# Side-chain changes in a minibinder against dynactin subunit 5

The target was dynactin subunit 5 from Ogataea.

Target sequence: MDQWVETSSKNRLHKTCKIKGLKQISLAGRCTICEHCHLNAQLNSIKVGKNSFLEPFVTVDSSKAEVKLGSYTRIGSKSTIGSGAAIGSRVDVGSGCILEPGCVIRDCCVIEDHVRIPANYLVPPFTRVTIESGTLKEYELPPSYRQINEDKLCILEAVGVRVGNNRN

Starting binder sequence: MEEIVEEEINGNKVKAIVKRKKGYLLIRIKVTLKDGSEYKTTIKYYPKEGKLEANWSKLERNFSDEALLVLYAFLKNYLKRWLERQ

Predicted structure:
């Protein structure tokens, strides 16, 4: 099935993606942009580090300011990334998340599914963010999460996306 | 028909029982760390869809960091080999 475009740096983009401002989109290599992603870089750039993975139905909009994602970073399905967001390396953003404009997520974080990160909010490195009783909660992650989050991306590159019930 | 896979990763043991079902692999995994602690999970792999299904949140909360590293290293290596054999 020839549903994917592969670039010279081994990036893979699904043909169903809607991309505006392609000349302002930089993928550093071995990135995957899955089906039905929408990338809008007409006015400002979108930059994505190596080995990063955007799951299906992800929206990235840099209309008002550049968006940066680091290396080995996962954006879970149906998540949205607002203008000016700066997301570090080895970050695991879950499905259905809303990263509001200008938010900053440092390296080695886990953003649990369905979390909304408010505009201009800063998540320190090695932090798990969850919603408990309608309130954002931050928990420290151990240093091992540098490798854990990288391994998640290596699996995604090799075998595909993670799915499943995240309720407990 | 099932496959039994046993591996050692950094002194930790992994035993997996892999059953080929219609359209997916059912993978039951036990990780035994050097200190004897054990962690079990079940994962489904749908090769045509490129989907790896589990209750990831519960798994990641219940596995220690070392057990997660061992599990993810095993999954990466085993699934790559399985795909190459197809």
């Amino acid at each position: 099935m020839d549903q994917w475009v592969e670039t010279s740096s081994k990036n893979r983009l699904h043909k169903t993606c809607k991309i505006k401002g392609l000349k302002q989109i930089s993928l550093a290599g071995r990135c995957t942009i899955c089906e039905h992603c929408h990338l809008n870089a007409q006015l400002n750039s979108i930059k994505v580090g190596k080995n990063s993975f955007l799951e299906p139905f992800v929206t990235v909009d840099s209309s008002k300011a550049e968006v940066k994602l680091g290396s080995y970073t996962r954006i879970g399905s149906k998540s949205t990334i607002g203008s000016g967001a700066a997301i570090g390396s080895r970050v695991d953003v879950g499905s259905g998340c809303i990263l509001e404009p200008g938010c900053v997520i440092r390296d080695c974080c886990v953003i649990e599914d369905h979390v909304r990160i408010p505009a201009n909010y800063l998540v320190p490195p090695f932090t798990r963010v969850t919603i408990e009783s309608g309130t954002l909660k931050e928990y420290e992650l151990p240093p091992s999460y540098r490798q854990i989050n990288e391994d998640k991306l290596c699996i995604l590159e090799a075998v595909g996306v993670r799915v499943g019930n995240n309720r407990n | 028909m099932e496959e039994i896979v046993e591996e050692e990763i950094n002194g930790n043991k992994v035993k997996a029982i892999v059953k080929r079902k219609k359209g997916y692999l059912l993978i039951r995994i036990k990780v035994t760390l050097k200190d004897g602690s054990e962690y079990k999970t079940t994962i489904k792999y749908y090769p045509k869809e490129g989907k790896l299904e589990a209750n990831w949140s519960k798994l990641e909360r219940n596995f220690s960091d070392e057990a997660l590293l061992v599990l993810y290293a095993f999954l990466k290596n085993y699934l790559k080999r399985w795909l190459e054999r197809q």

All structures and binding outcomes described here came from computation rather than experiment.

## Helix 2 and the edge of the binder's sheet

The first candidate, D to V at position 65, left the predicted stability of the complex about unchanged. In binder helix 2, D65 had rested against target P142 and hydrogen-bonded to S144. Valine kept only the P142 contact, but new packing of binder L52 on target V159 and binder L75 on target I155 may have compensated. The starting design remained the baseline.

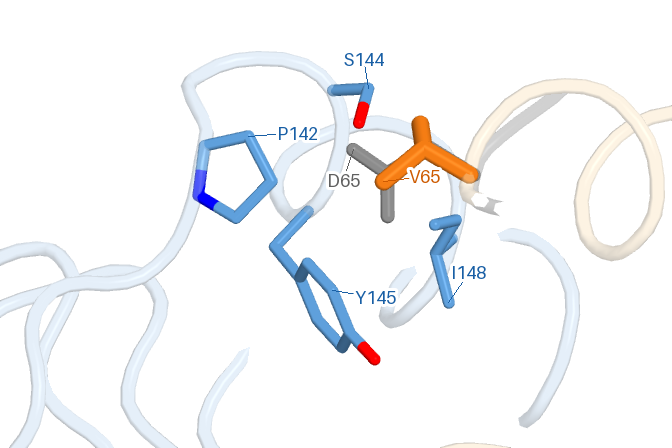
D to V at position 65 near target P142, S144, Y145 and I148, with the old side chain gray, the new one orange and target residues blue. Each close-up shows one of several predicted models, with close polar atoms joined by dashes; the discussion ignores those that don't recur across predictions.

The candidate with L to D at position 52 was predicted to bind about as well as the baseline and was not kept. In strand 5, L52 had formed backbone hydrogen bonds with target V161 and V163. With aspartate the pose shifted, and these bonds and neighboring strand contacts disappeared. Binder W56 and E60 gained contacts, including a salt bridge from E60 to target R128, possibly offsetting the loss.

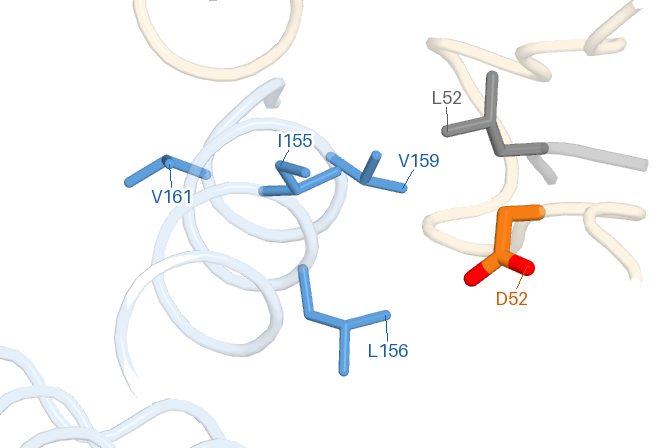
L to D at position 52, with target I155, L156, V159 and V161.

Relative to the baseline, L to Y at position 79 made the modelled interaction weaker. Both side chains packed from helix 2 against target V159, and binder K76 gained contact with target D151. No lost contact explained the result, though a bulky, polar-tipped ring may suit this valine less well than leucine does.

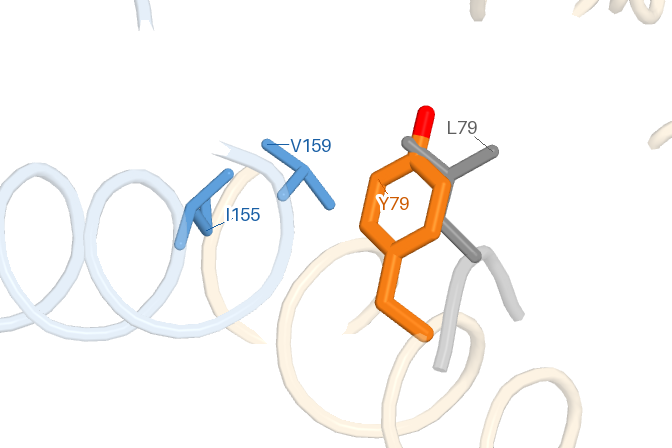
L to Y at position 79, with target I155 and V159.

L to W at position 52 was computed to be highly unfavorable for binding. Tryptophan lay against target I155 in a shifted pose, and hydrogen bonds from binder positions 50, 52 and 56 to the backbone of target V161 and V163 were lost. Aspartate had also disrupted the strand pairing, but here no compensating contacts appeared elsewhere, which may explain the difference.

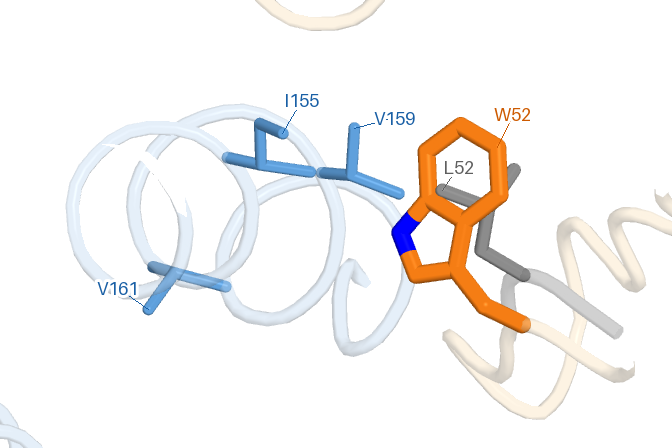
L to W at position 52, with target I155, V159 and V161.

## Along the two binder helices

K to A at position 58 left the modelled complex about as stable as before and was not adopted. Neither residue at this helix 1 site held a lasting target contact. Binder E60 exchanged a salt bridge with target R162 for one with R128.

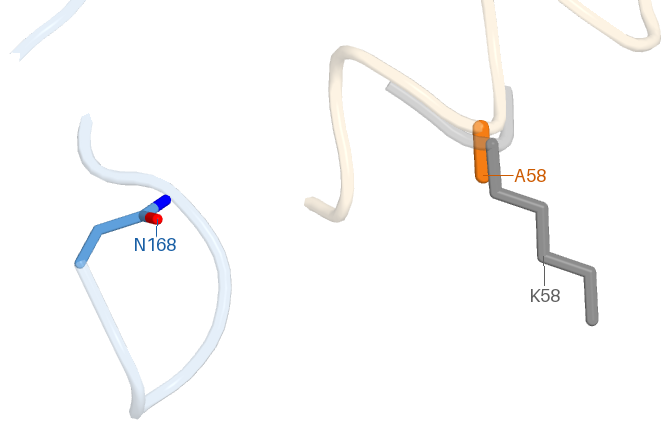
K to A at position 58, with target N168.

The candidate carrying L to K at position 75 was a far weaker predicted binder. L75, in helix 2, had only grazed target I155, whereas lysine brushed target L22 in a different pose. A charge on this nonpolar face was probably incompatible with the original docking.

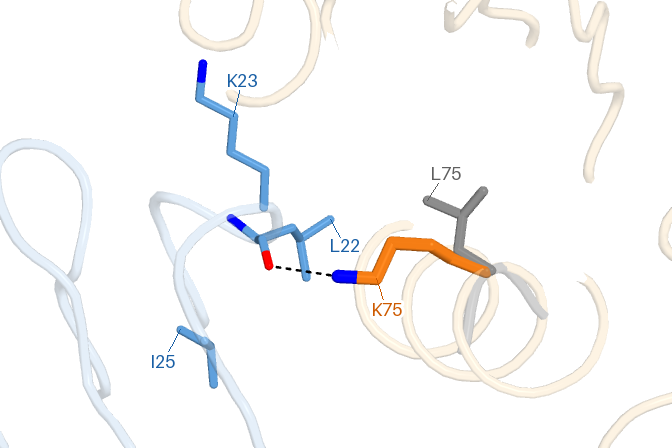
L to K at position 75, with the old binder laid onto the new pose near target L22, K23 and I25.

Compared with the baseline, L to W at position 83 weakened the predicted interaction. Like leucine, tryptophan at this helix 2 site made only glancing contact with target A158 and V159, so its bulk bought no firm packing. Binder L75 gained contact with target I155, but binder A54 lost its backbone hydrogen bond to target V163.

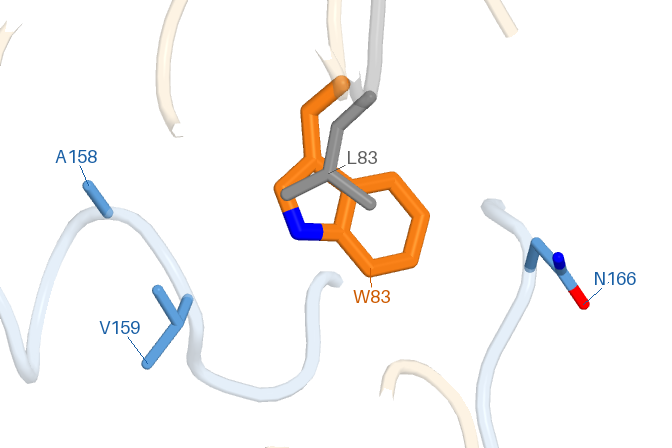
L to W at position 83, with target A158, V159 and N166.

D to P at position 65 was predicted to be favorable for binding, and this candidate became the baseline. Proline kept the contact with target P142 and gave up the hydrogen bond to S144, while binder L52 and L75 settled against target V159 and I155, respectively. Valine had done the same without benefit, so the advantage may have come from proline's rigid ring, which often suits the first turn of a helix.

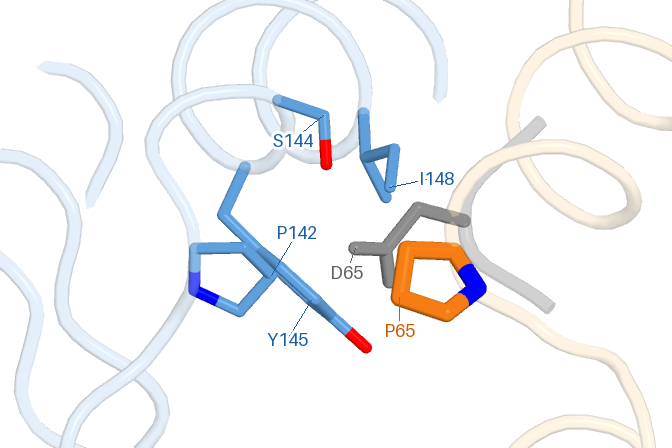
D to P at position 65, with target P142, S144, Y145 and I148.

S to N at position 57 made little difference to the computed stability of the complex and was not retained. In helix 1, a marginal contact with target N166 gave way to equally marginal ones with D113 and N165. Binder R61 gained a salt bridge to target E112 and binder K80 met target A158, but binder L75 lost its packing on target I155.

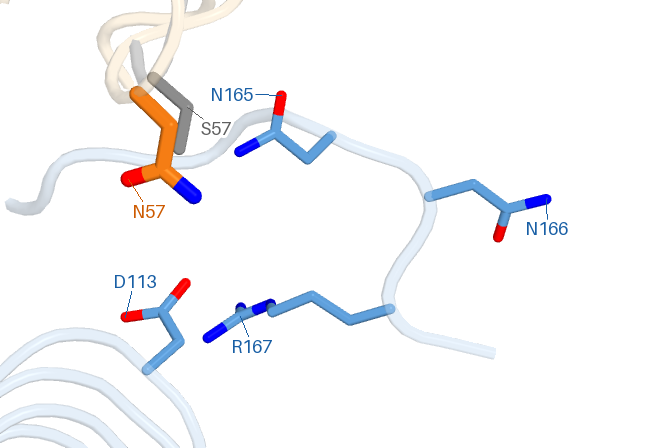
S to N at position 57, with target D113, N165, N166 and R167.

The candidate with L to I at position 83 was a stronger predicted binder and became the baseline, retaining P65. Where leucine had merely skimmed target A158 and V159, isoleucine sat steadily against V159. The two side chains are the same size, so the gain probably reflected shape, with isoleucine branching closer to the backbone.

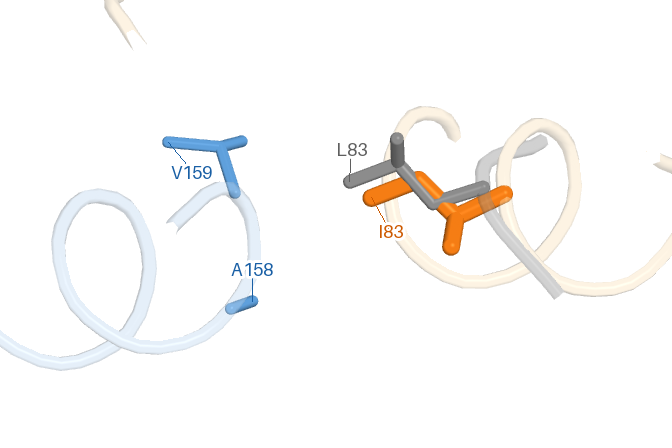
L to I at position 83, with target A158 and V159.

Relative to this baseline, N to K at position 62 made the predicted interaction neither appreciably stronger nor weaker, and it was set aside. This helix 1 position had no persistent target contact before or after, leaving the added charge without a partner across the interface.

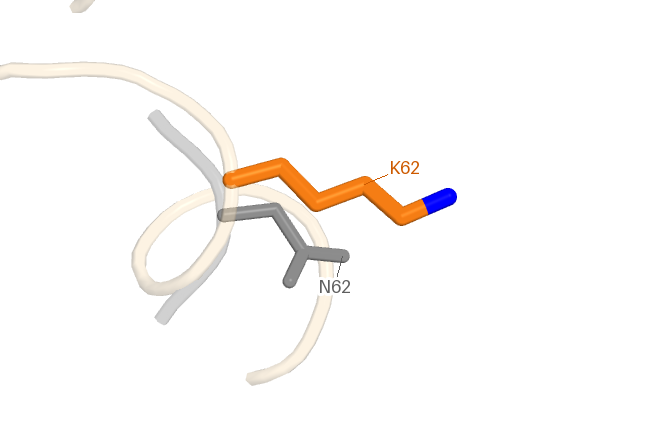
N to K at position 62, with no target residue near enough to draw.

L to Q at position 69 was strongly unfavorable for predicted binding. From helix 2, L69 had packed against target Q147 and I148, whereas glutamine retained only I148. Reduced packing and a polar amide beside a hydrophobic side chain plausibly both contributed.

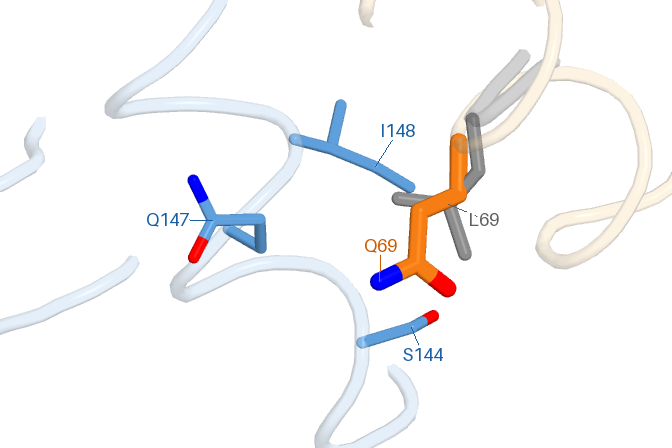
L to Q at position 69, with target S144, Q147 and I148.

The reversion P to D at position 65 destabilized the modelled complex. Proline had by then been touching target P142 and Y145. Aspartate kept P142 and restored the hydrogen bond to target S144 but lost Y145, again suggesting that this bond was worth less than proline's shape and rigidity.

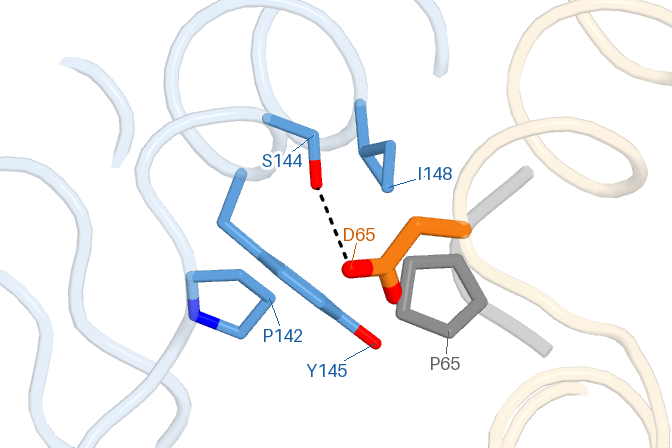
P to D at position 65, with target P142, S144, Y145 and I148.

The candidate bearing I to W at position 83 was predicted to bind more weakly than the baseline. Tryptophan leaned on target R162 in place of V159. Together with the earlier tryptophan result, this suggested that the site rewarded a compact fit against V159 over sheer size.

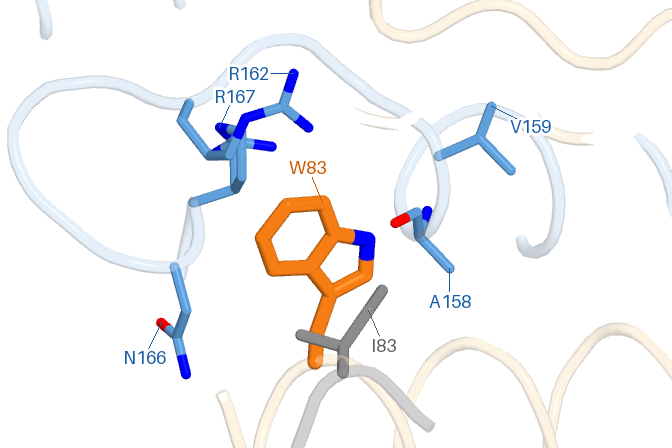
I to W at position 83, with target A158, V159, R162, N166 and R167.

## Helix 1 and the preceding loop

Against the baseline, E to L at position 60 made the computed interaction far weaker. E60, in helix 1, had formed a salt bridge with target K152 despite lying near the like-charged target D92. The leucine variant could not be placed reliably on the target, so its contacts were unknown, but loss of the charge pair was a likely cause.

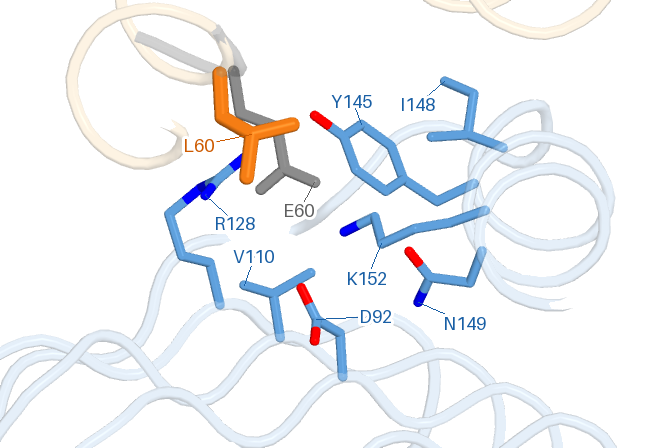
E to L at position 60, with the variant laid onto the earlier design's pose near target D92, R128, Y145 and K152.

W to D at position 56 was modelled as unfavorable for binding. In the baseline, this helix 1 tryptophan spanned target R74, K152 and L156. Aspartate held no stable contact, the pose shifted, and binder L75 came away from target I155. The small charged group presumably could not replace the ring's broad packing surface.

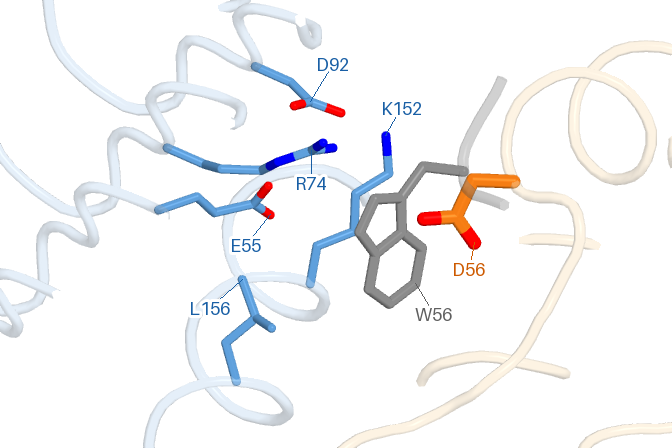
W to D at position 56, with target E55, R74, D92, K152 and L156.

A to V at position 54 stabilized the predicted complex and was carried forward. In the baseline, this loop alanine no longer made its original backbone hydrogen bond to target V163, and valine made no consistent target contact either. The contacts therefore did not explain the gain, although a branched residue might have restrained the loop.

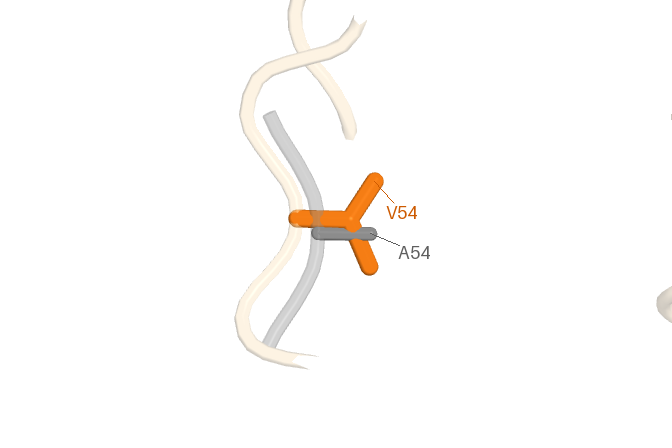
A to V at position 54, with no target residue near enough to draw.

## The interface as a whole

The best design combined A to V at position 54, D to P at position 65 and L to I at position 83. It was predicted to bind far better than the starting design, and its interface was modelled with confidence.

Final binder sequence: MEEIVEEEINGNKVKAIVKRKKGYLLIRIKVTLKDGSEYKTTIKYYPKEGKLEVNWSKLERNFSPEALLVLYAFLKNYLKRWIERQ

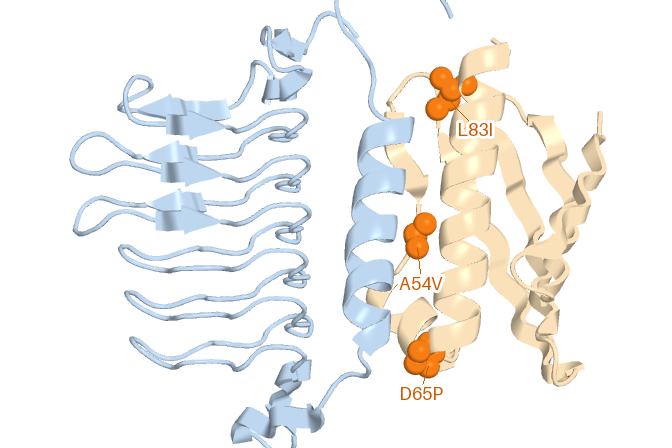
The final complex, with the target pale blue, the binder pale orange and side chains that differ from the start as orange spheres.

The predictions favored a largely nonpolar face of binder helix 2 laid along the target from P142 to V159. Proline suited binder position 65, against target P142 and Y145. Binder L68, L69, Y72 and L75 covered the surface around target I148 and I155, flanked by a salt bridge from binder K76 to target D151. Binder Y45, L52, L79 and I83 gathered around target V159, with aliphatic side chains preferred at 79 and 83.

In helix 1, the predictions favored a broad aromatic residue at position 56, against target R74, K152 and L156, and glutamate at 60, paired with K152. Valine was preferred to alanine at loop position 54. The initial backbone pairing with target V161 and V163 was absent from the final interface and appeared dispensable. The choices predicted to be best avoided were lysine at 75, glutamine at 69, large aromatics at 52, 79 or 83, and removal of the ring at 56 or the charge at 60.